# Fitting an antibody Fv to a tRNA methyltransferase

The binder covers a surface formed by both ends of the target chain: an N-terminal helix rich in lysine and glutamine, and a C-terminal stretch of helix and loop that mixes methionines with aspartates. The target is tRNA (guanosine(18)-2'-O)-methyltransferase from Bacteria candidate phyla. All structures here are computational predictions, and every outcome comes from evaluating the modelled interface, with nothing measured.

Target sequence: MGTKERKQKIQKIMSARQSGCVVVLEDVSDPHNAAAVIRTAEALGISDVWLIFNEGKSFNPRKVGDKSSSHANKWMRFQKFKSSRECIESLRRDGYEIVATALTTNAESLYSANLKSDKIALFFGNEHSGLSLETIEAADRKISIPMRGMVQSLNISVTAGIVMYEVTRQRMENFDRYMISDVDAKKLTKEFNNE

Starting design: VH: EVQLVESGGGLVQPGGSLRLSCAASGFTKKFKQMSWVRQAPGKGLEWVATIFTATGDAYYLDSVKGRFTISRDSSKNTLYLQMNSLRAEDTAVYYCAPVVLYALKYWGQGTLVTVSS VL: DIQMTQSPSSLSASVGDRVTITCKASQNVGNEFAWYQQKPGKAPKTLIYLASILQTGVPSRFSGSGSGTDFTLTISSLQPEDFATYFCLQGDDIPFTFGQGTKVEIK

Predicted structure:
Amino acid sequence: MGTKERKQKIQKIMSARQSGCVVVLEDVSDPHNAAAVIRTAEALGISDVWLIFNEGKSFNPRKVGDKSSSHANKWMRFQKFKSSRECIESLRRDGYEIVATALTTNAESLYSANLKSDKIALFFGNEHSGLSLETIEAADRKISIPMRGMVQSLNISVTAGIVMYEVTRQRMENFDRYMISDVDAKKLTKEFNNE
Amino acid sequence: EVQLVESGGGLVQPGGSLRLSCAASGFTKKFKQMSWVRQAPGKGLEWVATIFTATGDAYYLDSVKGRFTISRDSSKNTLYLQMNSLRAEDTAVYYCAPVVLYALKYWGQGTLVTVSS
Amino acid sequence: DIQMTQSPSSLSASVGDRVTITCKASQNVGNEFAWYQQKPGKAPKTLIYLASILQTGVPSRFSGSGSGTDFTLTISSLQPEDFATYFCLQGDDIPFTFGQGTKVEIK
């Protein structure tokens, strides 16, 4: 792909980016899972992935994944938090609806949940223990993917992909409402061109 | 709701100039890409020019390059097409249309440009 | 430039008929593809974008399918208001290009 053609393609994708959607990874320990979530978010036009490291172990989200021709990480904004409380307070200050993914009988089914809020934050928890009780109790809503087979849970990156897709699918009914600002479009365009 | 109103069309001699305007209202400040598309009488649709609002970069159909200039006044939320050195083959209805999700999503009513001696 | 070839250029059909219009791109455009309807003296109206997604307010008798190079618009049961000209568009690469149009007429 030539440099002129790449510049044009970068410019045209700005009409397909989404605003007001943050994917939050709480204590996700395997960087490969984070890399998969990041790549999926970028492909769906979601620009923000935030990471919570409650127990002090962290990784650099810009360095995860393979070194293939895809540079999804450079089209992403990342924030790291040392506590779930700090992350949740930041999202609430900015007016985000906080949605916890929880595998409980009392969670809303993804099949019927209305996910069209202008500002929505989607929380996904640790691969083994799920979301912290603090996060589940603080969330505005809980959602789950109903299981129909013998397994009771999915890999976190698969769960995140399904949920991100469903949010995107619903937003497509009136996508104009979710387009990014000119400021964000200019920033993203400049960053990719300046690599 | 999104509303697009084109104006500035009219009758002009070959070699003349016209400036088309597209007044936009509604949620139009969020559009990242604005285009002009034309349709000659009885003919199909032809993309003419696009401007990317974040950078101001503009792109043109080869046959209008150097003669037409697309521009935008963000303070007035208005898109322009300056057309110079007009030719008979430029005769068409000109539409203003934003691009959303890789498609020309909304269309104005169009403004007719007739280039005739 | 990506050339878009529509078939047929015109067709005659009766109310209630199933109508199929095809569009072929000269290179892979993924799903960056749209269908438009235009009635005489009117601006085009968006029917389908991203190859298969119905624009809000478009009746469910319209459907789009395909990806890459081969795309199809289907009207499952033609209605009197559907007699119009239909255009495809690729939005993958500049210059954006339209098919030549398919005129759907009453027979």
């Amino acid at each position: 792909m030539g440099t002129k053609e790449r510049k044009q393609k970068i410019q045209k994708i700005m009409s397909a980016r989404q605003s007001g959607c943050v994917v939050v990874l709480e204590d996700v320990s395997d960087p490969h899972n984070a890399a998969a979530v990041i790549r999926t978010a970028e492909a769906l036009g979601i620009s923000d992935v935030w990471l919570i490291f409650n127990e002090g172990k962290s990784f650099n989200p810009r360095k995860v994944g393979d070194k293939s021709s895809s540079h999804a990480n450079k089209w992403m904004r990342f924030q790291k938090f040392k506590s779930s409380r700090e992350c949740i307070e930041s999202l609430r200050r900015d007016g985000y609806e906080i949605v916890a993914t929880a595998l409980t009988t009392n969670a809303e089914s993804l099949y019927s949940a209305n996910l069209k809020s202008d500002k929505i934050a989607l929380f996904f928890g640790n691969e083994h223990s799920g979301l912290s009780l603090e996060t589940i109790e603080a969330a505005d809503r809980k959602i789950s993917i109903p299981m129909r087979g013998m397994v009771q849970s999915l890999n976190i990156s698969v769960t995140a992909g399904i949920v991100m897709y469903e949010v995107t699918r619903q937003r497509m009914e009136n996508f104009d409402r979710y387009m990014i600002s000119d400021v964000d479009a200019k920033k993203l365009t400049k960053e990719f061109n300046n690599e | 709701e999104v509303q697009l109103v084109e104006s500035g069309g009219g009758l002009v001699q070959p070699g003349g100039s016209l400036r088309l305007s597209c007044a936009a209202s509604g949620f139009t400040k969020k559009f990242k890409q604005m285009s002009w598309v034309r349709q000659a009488p009885g003919k199909g649709l032809e993309w003419v020019a696009t401007i990317f609002t974040a950078t101001g970069d503009a792109y043109y159909l080869d046959s209008v390059k150097g003669r037409f200039t697309i521009s935008r006044d963000s303070s007035k939320n208005t898109l322009y097409l300056q057309m110079n050195s007009l030719r008979a083959e430029d005769t068409a209805v000109y539409y203003c249309a934003p691009v959303v999700l890789y498609a020309l999503k909304y269309w104005g009513q169009g403004t007719l440009v007739t280039v005739s001696s | 430039d990506i050339q878009m070839t529509q078939s047929p250029s015109s067709l005659s059909a009766s109310v209630g008929d199933r109508v199929t219009i095809t569009c072929k791109a000269s290179q892979n455009v993924g799903n960056e593809f749209a269908w438009y309807q235009q009635k005489p003296g009117k601006a085009p109206k968006t029917l389908i974008y991203l190859a298969s997604i119905l624009q809000t307010g478009v009746p469910s008798r319209f459907s789009g399918s395909g990806s890459g190079t081969d795309f199809t618009l289907t009207i499952s049961s033609l209605q009197p208001e559907d007699f119009a000209t239909y255009f495809c568009l690729q939005g993958d690469d500049i210059p954006f290009t339209f098919g030549q149009g398919t005129k759907v007429e009453i027979k």

Binder residues are marked VH or VL and numbered sequentially along each chain. Each round edits the running best, initially the starting design, and is compared with it.

## The VL contacts

Round 1 makes VL Tyr49Trp, at a framework position resting against target Met172. The edit is predicted to be deleterious. The variant cannot be placed reliably on the target, so poor accommodation of the larger ring is only a guess.

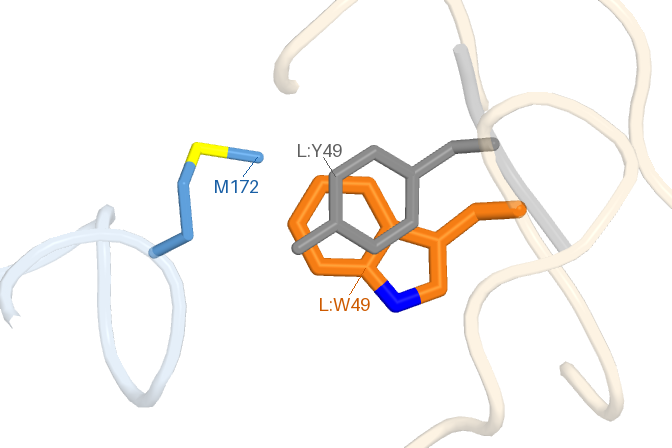
VL Tyr49Trp beside target Met172, with the old side chain in gray, the new one in orange and the target in blue. Throughout, dashed lines are the polar contacts of just the one model drawn; some don't hold up in repeat predictions, and the text doesn't count them.

Round 2 tries VL Glu32Gln, where the glutamate forms a salt bridge with target Lys12. It scores above the running best and is carried forward. Glutamine hydrogen-bonds to the same lysine. Since VL Asp92 already pairs with that charge, a neutral amide may suffice while costing less to desolvate.

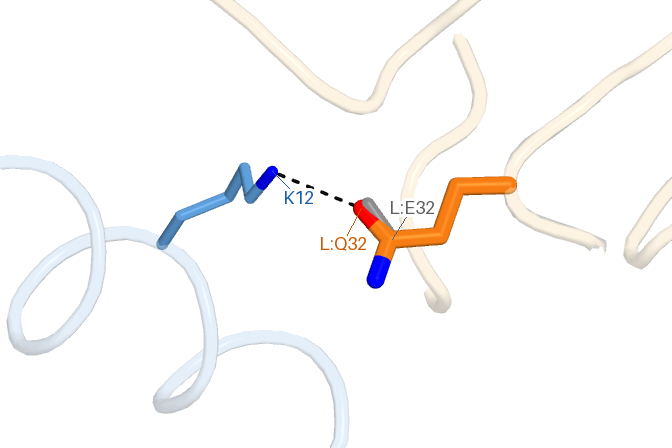
VL Glu32Gln next to target Lys12.

## Around the N-terminal helix

Round 3 combines VH Phe31Val, VH Phe52Ser and VL Phe96Tyr. VH Phe31 lies against target Met179, VH Phe52 covers target Gln11 and Lys12, and VL Phe96 has no persistent partner. The set is expected to hurt badly and is dropped. No dependable binding geometry emerges. Removing two contacting rings is a plausible cause, but the edits cannot be separated.

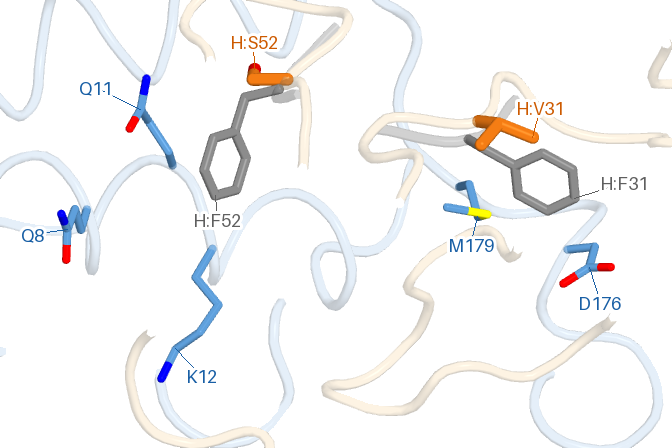
VH Phe52Ser and Phe31Val, overlaid on the earlier design's pose, near target Gln11, Lys12 and Met179.

In round 4, VH Tyr102Phe removes the hydroxyl from a ring touching target Lys12, Ile13 and Ala16. This is predicted to be neutral, and tyrosine stays. Phenylalanine keeps the Lys12 and Ala16 contacts, suggesting that the ring does most of the work.

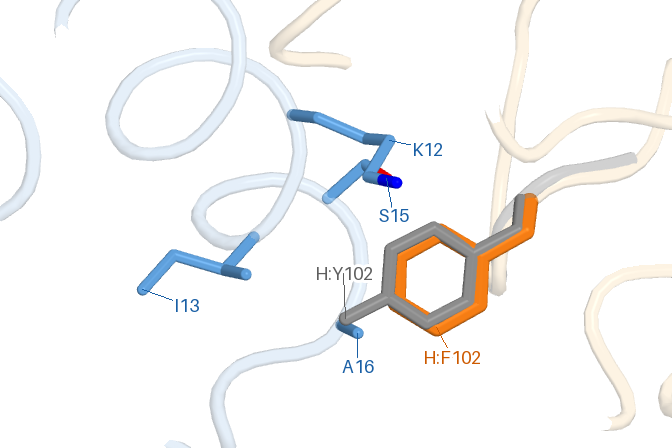
VH Tyr102Phe among target Lys12, Ile13, Ser15 and Ala16.

Round 5 tests VH Phe52Leu, replacing the ring over target Gln11 and Lys12. It scores far below the running best, and its placement is uncertain. Leucine is still hydrophobic, so this site probably needs the breadth of a flat aromatic face, which also fits round 3.

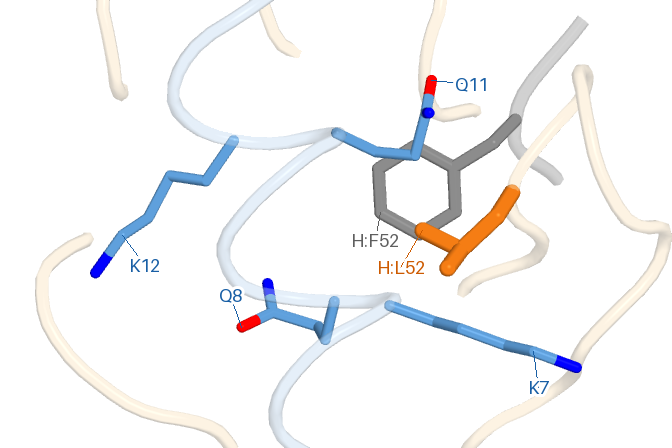
VH Phe52Leu facing target Lys7, Gln8, Gln11 and Lys12.

Round 6 introduces VL Gly91Asp, where the backbone hydrogen-bonds to target Lys12. The edit is predicted to destabilize the complex. That bond survives, but VL Asp92 loses both its backbone hydrogen bond and its salt bridge to the lysine, and VL Tyr49 leaves target Met172. Adjacent carboxylates may repel, or the loop may lack room for a side chain.

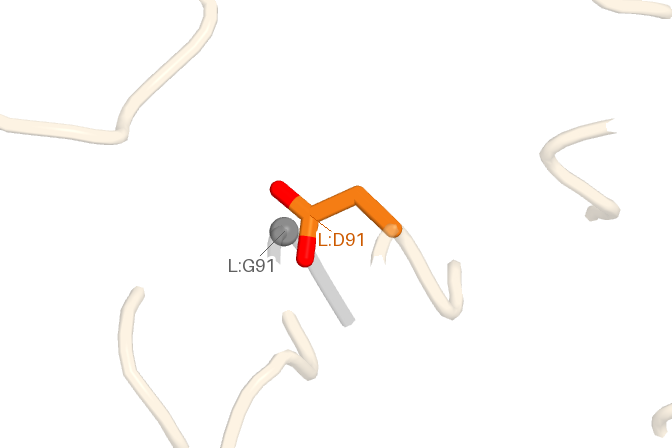
VL Gly91Asp, with no target residue close enough to be drawn.

## CDR-H2, CDR-H3 and the neighbouring VL surface

Round 7 brings together VH Tyr59Arg, Tyr102Gln and Lys105Arg. VH Tyr59 touches target Gln8 and hydrogen-bonds to Gln11, VH Tyr102 lies along the same helix, and VH Lys105 forms a salt bridge with target Asp176. The combination is predicted to be strongly deleterious. There is no trustworthy model of its contacts, though trading two rings for flexible polar chains could well cost packing.

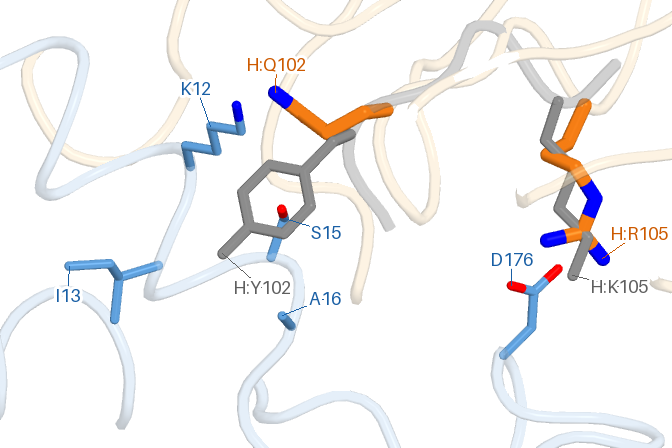
VH Tyr102Gln and Lys105Arg with target Lys12, Ile13, Ala16 and Asp176.

Round 8 makes VH Ala54Gly, VH Tyr106Ser and VL Ile53Asn. The alanine meets target Ala185 and Lys186, the tyrosine leans on and hydrogen-bonds to target Asp176, and the isoleucine touches target Met172. Together the edits score far below the running best. Glycine only grazes Lys186, serine holds no lasting contact, and asparagine hardly reaches Met172. Packing thins at all three sites, so any of them may contribute.

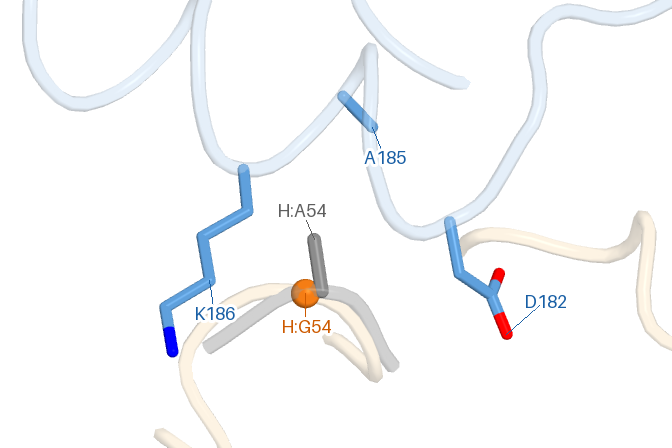
VH Ala54Gly opposite target Asp182, Ala185 and Lys186.

Round 9 is VH Thr55Asn, at a residue hydrogen-bonded to target Gln11. It is expected to hurt considerably. The variant settles into no convincing arrangement, so contacts cannot explain the result. Perhaps threonine's branched shape supports CDR-H2.

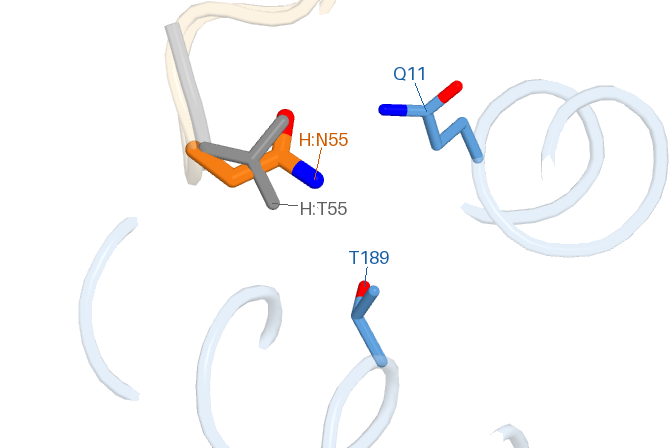
VH Thr55Asn, overlaid on the earlier design's pose, with target Gln11 and Thr189.

Round 10 revisits the ring against target Met172 with VL Tyr49His. This scores below the running best. Histidine just brushes the methionine. VH Asp57 and Lys105 gain some packing, but VH Lys32 loses target Met14, VH Val100 loses target Met179, and VH Arg72 loses its salt bridge to target Asp182. A smaller, more polar ring probably covers methionine less well and lets the interface shift.

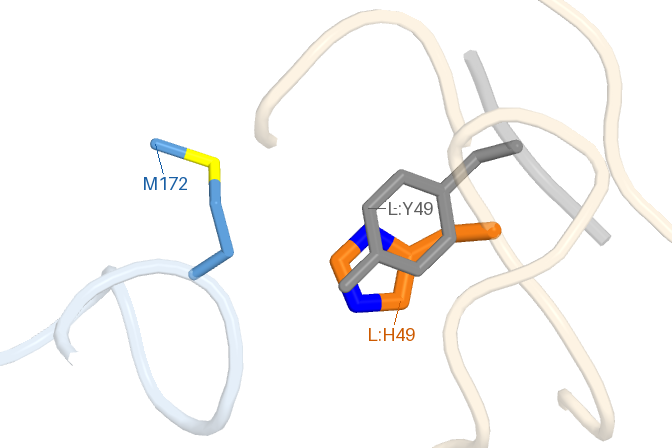
VL Tyr49His beside target Met172.

Round 11 applies VH Tyr106Trp to the residue that both touches and hydrogen-bonds to target Asp176. It is predicted to destabilize the complex markedly. Tryptophan keeps the packing but loses the bond, and VH Tyr102 slips off target Ile13. The tyrosine hydroxyl seems valuable here, although added bulk could also matter.

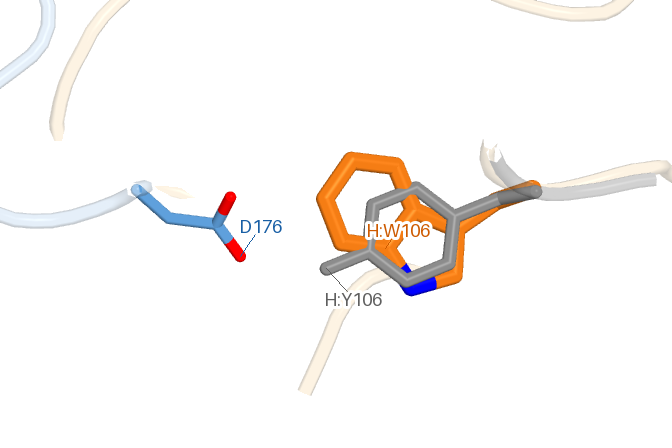
VH Tyr106Trp next to target Asp176.

Round 12 tries VH Ala54Ile, enlarging the side chain against target Ala185 and Lys186. The edit is predicted to be beneficial and joins the running best. Isoleucine retains both contacts and reaches target Asp182, while VH Phe52 gains target Met14. Fuller nonpolar packing on the helix is the likely reason, consistent with the sparse contact of glycine. It apparently outweighs losing the VH Thr55 hydrogen bond and the VH Arg72 salt bridge, so that hydrogen bond alone is unlikely to explain round 9.

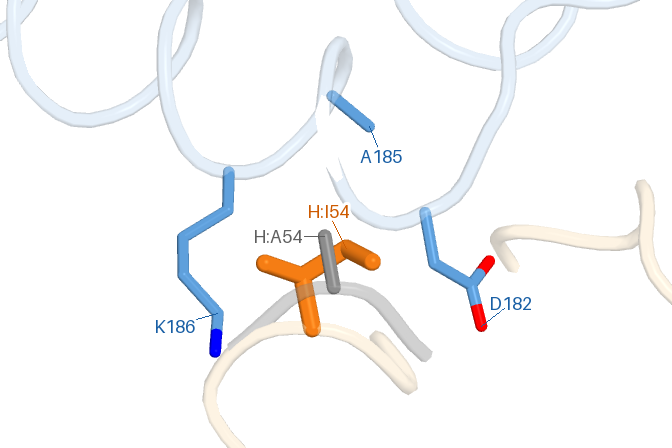
VH Ala54Ile opposite target Asp182, Ala185 and Lys186.

Round 13 combines VH Leu101Phe, VH Tyr106Arg and VL Asp92Ser. The leucine nestles among target Ala16, Met172 and Phe175, with a backbone-to-backbone hydrogen bond to Ser15. The tyrosine engages target Asp176, and the aspartate target Lys12. The result falls far below the running best in score. Phenylalanine keeps the packing without the backbone bond, arginine forms a salt bridge with Asp176, and serine retains only the backbone bond to Lys12. The new charge pair seemingly fails to offset the losses, though no single edit can be blamed.

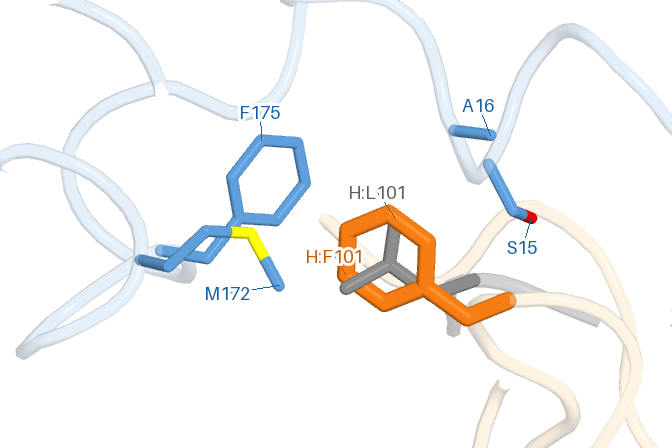
VH Leu101Phe among target Ser15, Ala16, Met172 and Phe175.

## CDR-H1 and the C-terminal loop

Round 14 makes VH Lys29Arg, Lys30Ser and Gln33Met. VH Lys29 skims target Asp182, VH Lys30 rests on target Met179, and VH Gln33 has only marginal contact with target Gln11 and Lys12. The trio is expected to help and is kept. Arginine now lies against Met179 and hydrogen-bonds to its backbone, serine hydrogen-bonds to Asp182, and methionine packs against Lys12. VH Lys32 also gains packing against Asp182. Turning glancing contacts into steady ones probably explains the gain, which belongs to the group as a whole.

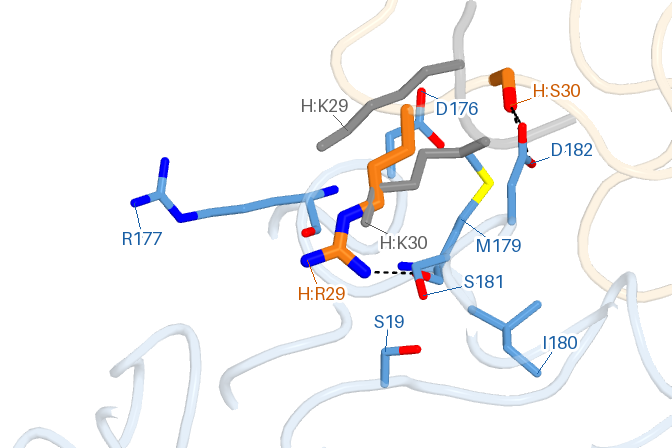
VH Lys29Arg and Lys30Ser near target Met179, Ile180, Ser181 and Asp182.

## The whole interface

The overall best design carries VL Glu32Gln plus VH Lys29Arg, Lys30Ser, Gln33Met and Ala54Ile. It scores far above the start, with a confidently predicted interface.

Final design: VH: EVQLVESGGGLVQPGGSLRLSCAASGFTRSFKMMSWVRQAPGKGLEWVATIFTITGDAYYLDSVKGRFTISRDSSKNTLYLQMNSLRAEDTAVYYCAPVVLYALKYWGQGTLVTVSS VL: DIQMTQSPSSLSASVGDRVTITCKASQNVGNQFAWYQQKPGKAPKTLIYLASILQTGVPSRFSGSGSGTDFTLTISSLQPEDFATYFCLQGDDIPFTFGQGTKVEIK

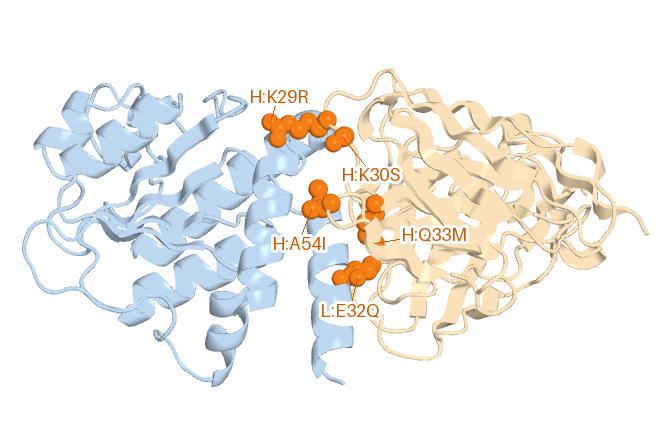
The final complex, with the target in pale blue, the binder in pale orange and side chains that differ from the start as orange spheres.

The predictions favor aromatic rings against the target's N-terminal helix: phenylalanine at VH 52, and tyrosine or phenylalanine at VH 102. They prefer tyrosine at VL 49, over target Met172, and at VH 106, bonded to target Asp176. VH Lys32 and Leu101 bridge the two target segments, while VH Asp57, Tyr59 and Lys105 supply polar contacts, though none of these five is tested alone.

Around that core, the models favor a larger aliphatic residue at VH 54 and a CDR-H1 that hydrogen-bonds to target Met179 and Asp182. They also prefer a neutral amide at VL 32, although its bond to target Lys12 does not persist in the final model. They argue against stripping contacting rings, swapping tryptophan into VL 49 or VH 106, placing asparagine at VH 55, or adding an aspartate beside VL Asp92.